# Designing a minibinder against HPr

The target is the bacterial phosphocarrier protein HPr.

Target sequence: MVKKMVTIKNKSGLHARPAAIFMEKAQQFASQVYLARPGEEPVNAKSIMGILTLGLEKGSTIEISAEGPDAEAAVAELVKLVETFDPEL

Starting binder sequence: SLTEQEKELLALFREFLDEMEASPPSEGKKIMKKYKKKAKKAEKSAKKPSKRFKKYARIFMDVPDLPVPLDEGILGDIEAWLNKAEAQ

Predicted structure:
């Protein structure tokens, strides 16, 4: 299990378009990919309802984790995606 | 147990899903606009909404605003969540 923490910086958080972008990126990896608020139960990051039900706002710190053949790449690329969202998105 | 406001909002979510599933993909944008308008009206009319109502309303508004096609996989994911929410 590979895990990294990242803080959401974009205006909308992981809602609507940013949530869809994150989900689509996560779906590119063969590994299982998870998303959680720190210390809470993870949700499936490849599920739009999983992501939306977390209610992640600008400033939320999240844990991205993955298990599988490309887990390190999955976590690294998803952290980069979150860090590089257009601030106005 | 669900409040009456929560039941009404989830019923609206169910109607949205049913119409999306019964319609050709070309109607999707029109259906999404229709239900976003209905959801906004329901939200504005809610008197002392619960935390759960506010969460459901936000989720619903975000679903119609998705930039991706609502294909069979996404609609199935939405329905699975809705089934769970309705069972509260």
């Amino acid at each position: 299990m590979v895990k990294k923490m990242v803080t959401i910086k974009n205006k909308s958080g992981l809602h609507a378009r940013p949530a869809a972008i994150f989900m689509e990126k996560a779906q590119q990896f063969a590994s299982q990919v998870y998303l959680a608020r720190p210390g809470e139960e993870p949700v499936n990051a490849k599920s739009i309802m999983g992501i939306l039900t977390l209610g992640l706002e600008k400033g939320s710190t999240i844990e991205i984790s993955a298990e599988g053949p490309d887990a390190e790449a999955a976590v690294a690329e998803l952290v980069k995606l979150v860090e590089t969202f257009d601030p106005e998105l | 147990s669900l409040t009456e406001q929560e039941k009404e909002l989830l019923a609206l979510f169910r109607e949205f899903l049913d119409e999306m599933e019964a319609s050709p993909p070309s109607e999707g944008k029109k259906i999404m606009k229709k239900y976003k308008k209905k959801a906004k009206k329901a939200e504005k009319s809610a008197k002392k909404p619960s935390k759960r109502f506010k969460k459901y309303a936000r989720i619903f508004m975000d679903v119609p605003d998705l930039p991706v096609p609502l294909d069979e996989g996404i609609l199935g994911d939405i329905e699975a969540w809705l089934n769970k929410a309705e069972a509260q």

All structures and binding changes here are computed predictions, not experimental observations.

## Design 1: M61L

Would M61L count as an affinity-maturing swap?

Prediction: No, it erodes affinity sharply relative to the reference, the best design so far. Binder M61, in helix 3, has no steady target contact, yet with leucine the binder cannot be placed reliably. Contacts do not explain this; methionine may support the binder's own fold.

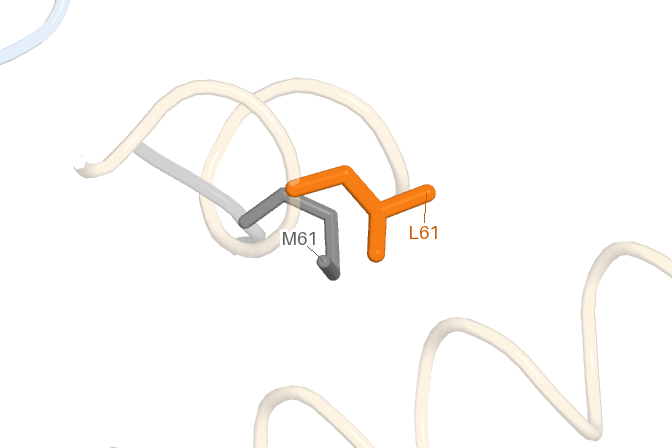
M61L overlaid on the reference pose, with the old side chain gray and the new orange; target residues, blue in close-ups, are too distant to appear. Throughout, dashed lines are the polar contacts of just the one model drawn; some don't hold up in repeat predictions, and the text doesn't count them.

## Design 2: E21K

Does E21K bring about stronger binding than the reference?

Prediction: Yes, stronger binding results, and K21 is carried forward. Neither side chain at this helix 1 position steadily touches the target, although binder I74 gains contact with target I48. The charge reversal may act indirectly.

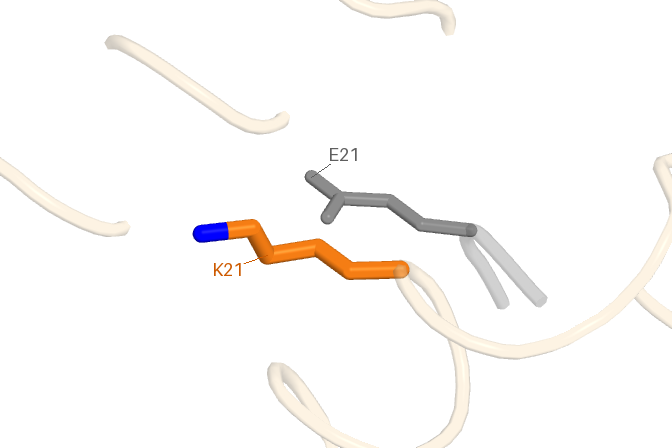
E21K, with no target residue close enough to draw.

## Design 3: R58Q, D62T, D77L

After these swaps, does binding go down?

Prediction: Yes, it drops steeply, leaving no dependable pose. In helix 3, R58 touches target H15 and forms a salt bridge with E57, while D62 hydrogen-bonds to H15 and touches L52. In helix 4, D77 rests against target M49. Removing these charges plausibly disrupts polar pairing, but no swap can be singled out.

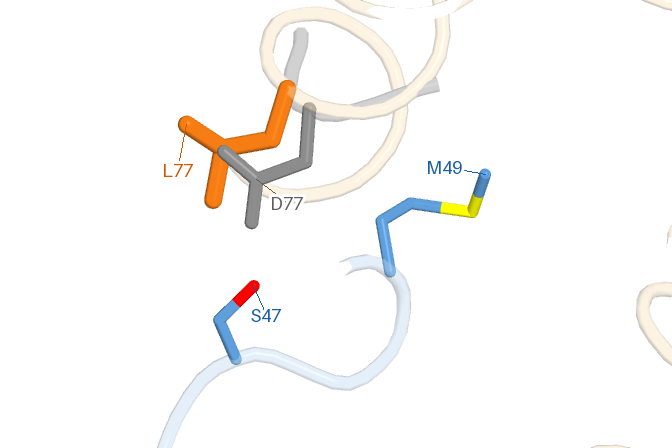
D77L overlaid on the reference pose, beside target S47 and M49.

## Design 4: L17A, F53Y, V68I

Should this variant bind worse than the reference?

Prediction: No, it should bind better, and all three swaps are kept. Binder positions 17 (helix 1) and 53 (helix 3) make no steady target contact before or after. In the loop, V68 only grazes target A20 and E24, whereas I68 settles against A20. Binder I59 also gains contact with target L52. Isoleucine's extra carbon may improve the fit, though its contribution is not isolated.

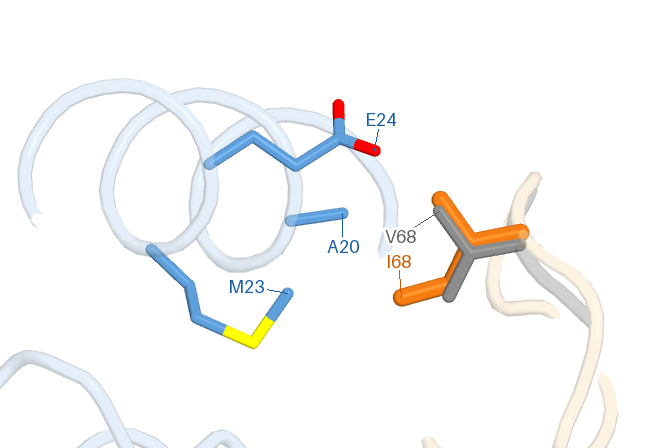
V68I beside target A20, M23 and E24.

## Design 5: R58Q, L66I, I68P

Do these swaps make the binder stick better?

Prediction: No, they make binding much worse. Neutral Q58 loses the salt bridge to target E57 and only brushes H15. In the loop, I66 keeps leucine's contacts with target A16 and I48, but P68 loses A20. Binder D65 and P67 also lose target A16 and A20, respectively. New hydrogen bonds from D77 to target S47 and the I48 backbone apparently cannot compensate.

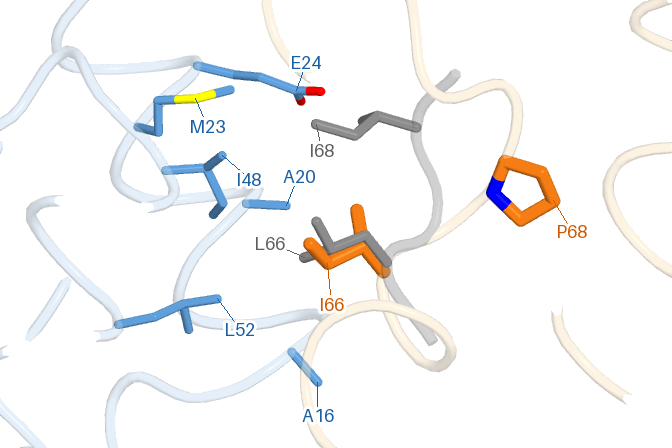
L66I and I68P near target A16, A20, M23, E24, I48 and L52.

## Design 6: L66F, I74R, I78L

Would these swaps mature affinity?

Prediction: No, they erode it severely, and the binder's placement becomes uncertain. In the reference, L66 covers target A16 and I48, while I74 and I78 in helix 4 meet target I48 and M49, respectively. A bulky ring, a charge or altered branching could each upset this hydrophobic fit.

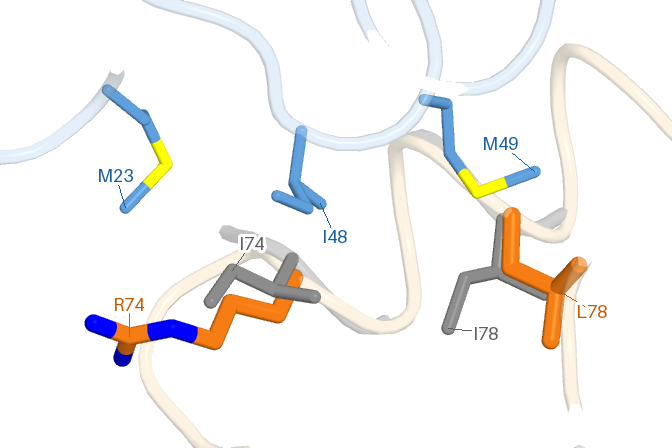
I74R and I78L overlaid on the reference pose, near target M23, I48 and M49.

## Design 7: I59Y, D77W, W81V

Does this combination bind more strongly than the reference?

Prediction: No, binding weakens greatly, with no reliable docking. I59 in helix 3 lies against target L52, and D77 and W81 in helix 4 against target M49. New rings at 59 and 77 may crowd this patch, while valine offers much less surface than tryptophan.

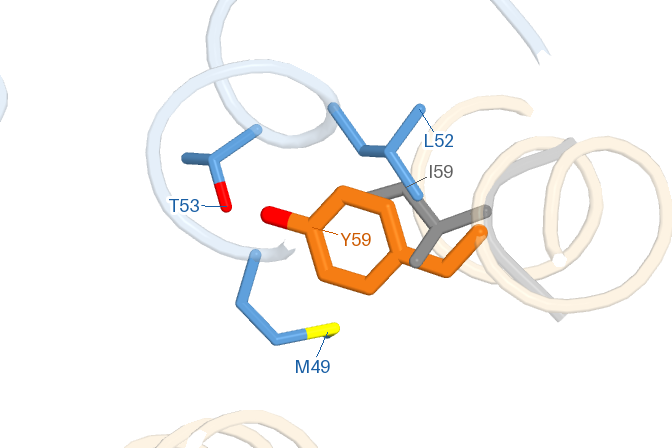
I59Y overlaid on the reference pose, near target M49, L52 and T53.

## Design 8: K55Q, I59D, L66G

Does binding fall after these swaps?

Prediction: Yes, it falls a long way, and no trustworthy pose emerges. K55 in helix 3 normally touches target T53 and hydrogen-bonds to its backbone. Aspartate at 59 would put a charge beside hydrophobic target L52, and glycine at 66 removes the side chain covering target A16 and I48. Both are plausible costs.

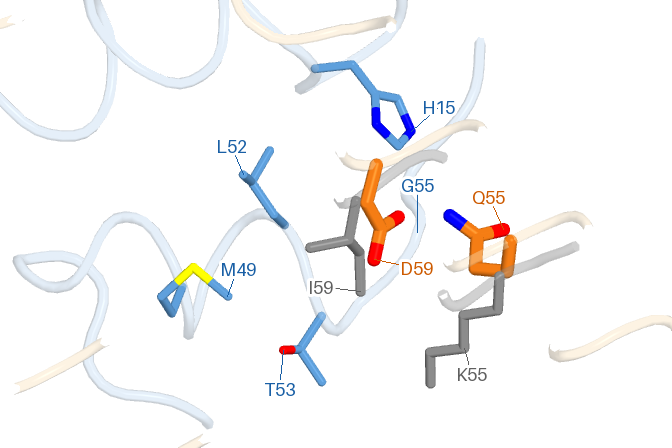
I59D and K55Q overlaid on the reference pose, near target H15, M49, L52, T53 and G55.

## Design 9: P67R, I68R, D77V

Is this variant expected to bind worse than the reference?

Prediction: Yes, far worse, and its position is unresolved. Loop residue P67 sits against target R17 and A20, with I68 also on A20. Arginines here could be repelled by R17 and suit the small nonpolar A20 poorly. Valine also removes the carboxylate of D77, beside target M49.

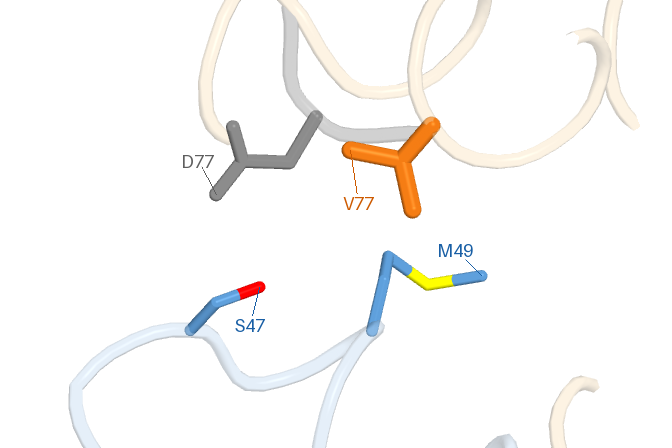
D77V overlaid on the reference pose, beside target S47 and M49.

## Design 10: F13L, L66I, I68L

Do these swaps improve the binder's grip?

Prediction: No, they make binding much worse. Position 13 in helix 1 loses its faint contact with target M49. I66 keeps target I48 but loses A16, and L68 loses A20. Binder D65 and I74 also lose their contacts, although D77 gains hydrogen bonds to target S47 and the I48 backbone. Since every swap stays hydrophobic, shape probably matters as well as greasiness.

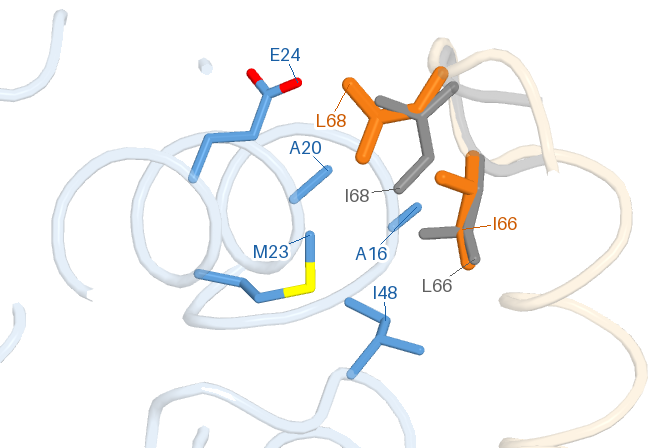
L66I and I68L near target A16, A20, M23, E24 and I48.

## Design 11: F13L, R58D, V63T

Would this set be considered affinity-maturing?

Prediction: No, affinity erodes heavily. D58 loses target H15 and E57, and its negative charge may repel the latter. L13 and, in helix 3, T63 lose light contacts with target M49; T63 still skims L52. The binder shifts, separating P67, I68 and I74 from target R17, A20 and I48, respectively.

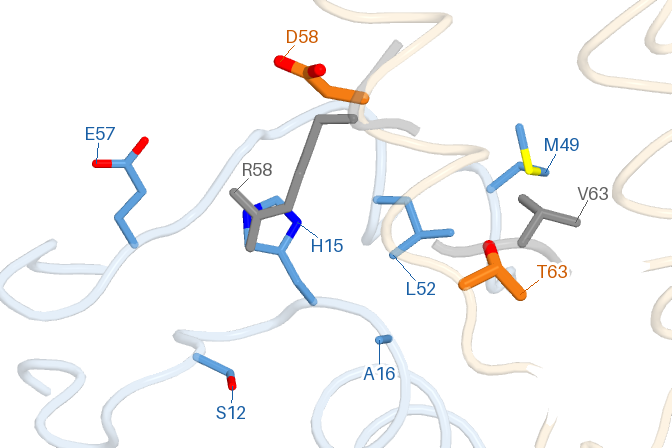
R58D and V63T near target S12, H15, A16, M49, L52 and E57.

## Design 12: P64L, P69E, A80N

Do these swaps bring about stronger binding?

Prediction: Yes, much stronger binding results, and all three are carried forward. Positions 64 (helix 3), 69 (loop) and 80 (helix 4) have no steady target contact before or after. Elsewhere, R58 gains a hydrogen bond to target H15, D77 gains one to target S47, and V63 closes on target M49, while D65 leaves target A16. Replacing prolines may let the backbone seat these residues better, but the swaps are not tested separately.

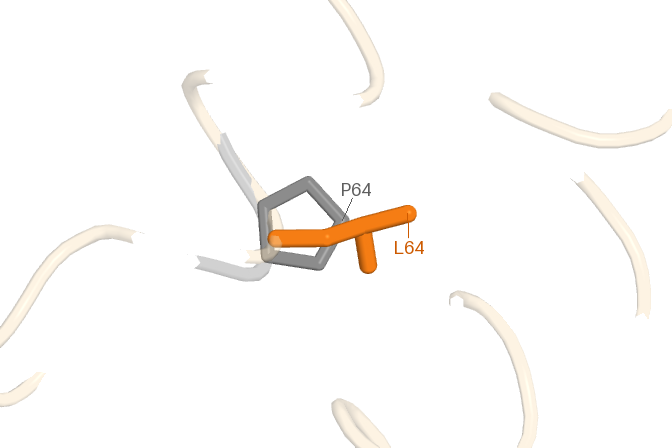
P64L, with no target residue close enough to draw.

## Design 13: R58Y

Does binding go down after R58Y?

Prediction: Yes, it goes down. Tyrosine still touches target H15 but loses the hydrogen bond to it, and the salt bridge with E57 becomes a hydrogen bond. Binder K55 also loses contact with target T53. This lone swap suggests that arginine's positive charge and hydrogen-bonding reach suit the site.

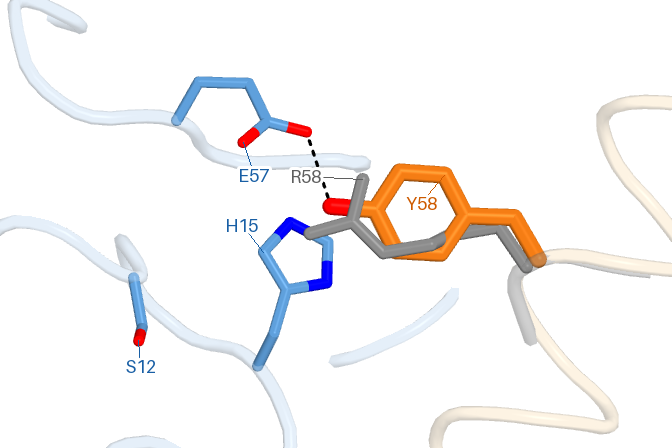
R58Y beside target S12, H15 and E57.

## Design 14: D62T, L66Q, I74N

Should this design bind less well than the reference?

Prediction: Yes, much less well, without a credible bound arrangement. Threonine removes the carboxylate that hydrogen-bonds to target H15. Polar amides replace L66, which covers target A16 and I48, and I74, which now only grazes I48. They probably match this nonpolar surface poorly.

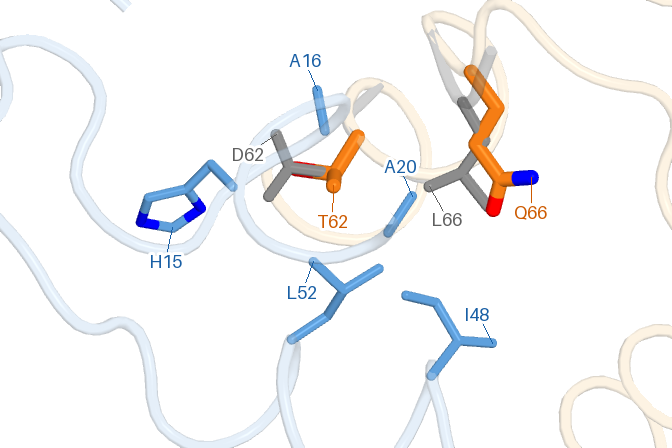
D62T and L66Q overlaid on the reference pose, near target H15, A16, A20, I48 and L52.

## Design 15: I59Q, I68A, W81Q

Does this trio help the binder stick?

Prediction: No, it makes binding far worse. Q59 presses on target M49, where I59 only brushes M49, L52 and T53. Q81 keeps M49 but loses tryptophan's hydrogen bond to target T53, and the short A68 loses target A20. Binder V63 and P67 lose their contacts too. Glutamines can reach the methionine, but likely replace hydrophobic side chains poorly.

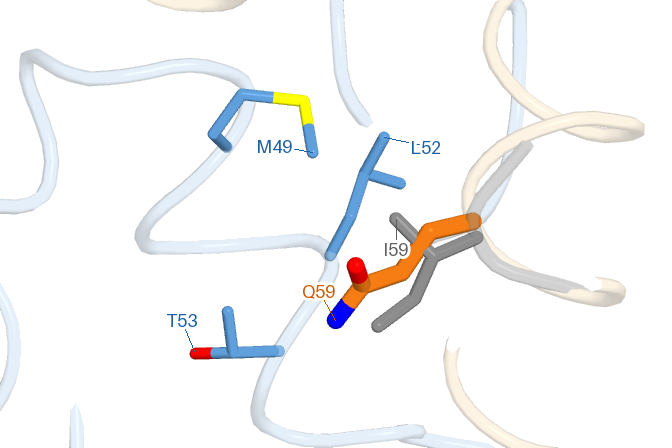
I59Q near target M49, L52 and T53.

## Design 16: R58Y, P67V, D77R

Would these changes mature affinity?

Prediction: No, they erode it greatly. Y58 hydrogen-bonds to target H15 and E57 but forms no salt bridge, and V67 keeps target R17 while losing A20. R77 touches target S47 but gives up aspartate's hydrogen bonds to S47 and the backbone of I48 and M49. Other contacts rearrange, with gains and losses around target T53. Backbone NH groups at a helix's start generally favor a carboxylate, which may explain part of the drop.

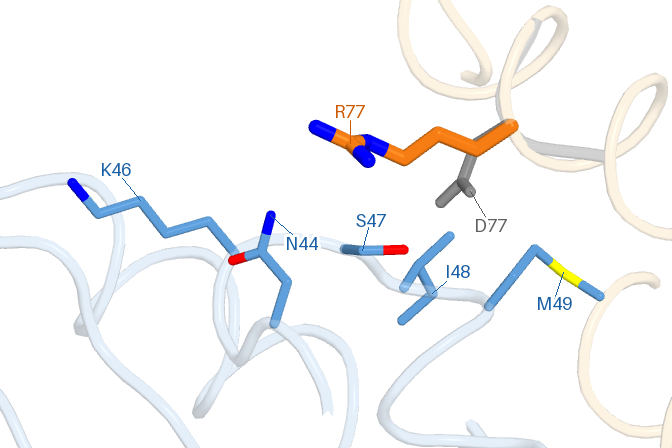
D77R near target N44, K46, S47, I48 and M49.

## Design 17: D62I, D77L, I78Y

Does this variant bind more strongly than the reference?

Prediction: No, binding weakens sharply, and no convincing pose is found. Isoleucine and leucine cannot reproduce the side-chain hydrogen bonds of D62 to target H15, or of D77 to target S47 and the nearby backbone. Tyrosine may also crowd target M49, where I78 fits.

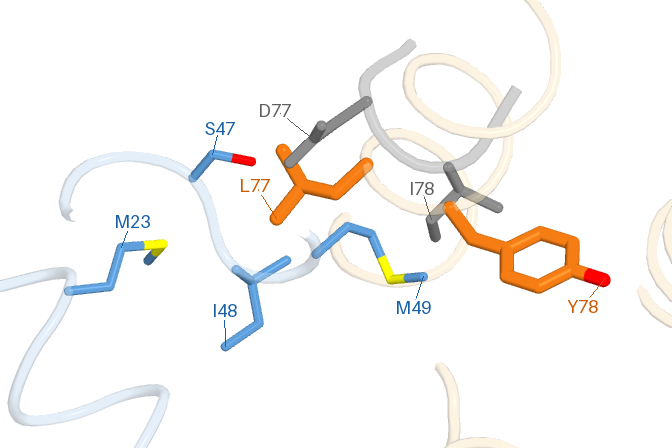
D77L and I78Y overlaid on the reference pose, near target M23, S47, I48 and M49.

## The final design

Design 12 is the best overall, with a confidently modelled interface and far stronger predicted binding than the start. It carries L17A, E21K, F53Y, P64L, V68I, P69E and A80N.

Final binder sequence: SLTEQEKELLALFREFADEMKASPPSEGKKIMKKYKKKAKKAEKSAKKPSKRYKKYARIFMDVLDLPIELDEGILGDIENWLNKAEAQ

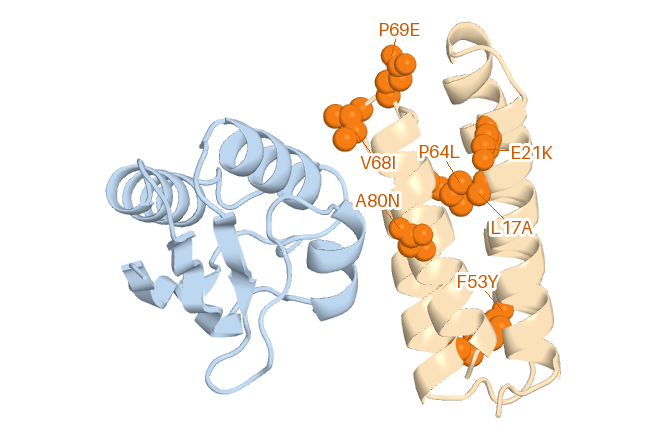
The final complex, with the target pale blue, the binder pale orange and the changed side chains as orange spheres.

## What HPr wants from a binder

The predictions favor charged anchors around a closely fitted hydrophobic patch. Binder R58 pairs with target H15 and E57, D62 with H15, and D77 with S47 and the backbone of I48 and M49. Binder K55 rests against target T53.

For the patch, they favor binder V63, I78 and W81 on target M49, with W81 also hydrogen-bonding to T53. In the loop, they favor L66 on target A16 and I48, P67 on R17 and A20, and I68 on A20.

They disfavor removing the anchors' charges, putting polar or bulkier groups into the patch, and replacing M61 with leucine. Even swaps among similar hydrophobic residues can be costly. Most of this evidence comes from combined swaps, so individual preferences remain inferences. Apart from V68I, every retained swap lies outside steady target contact, suggesting that the residues supporting the interface are worth exploring while its anchors stay in place.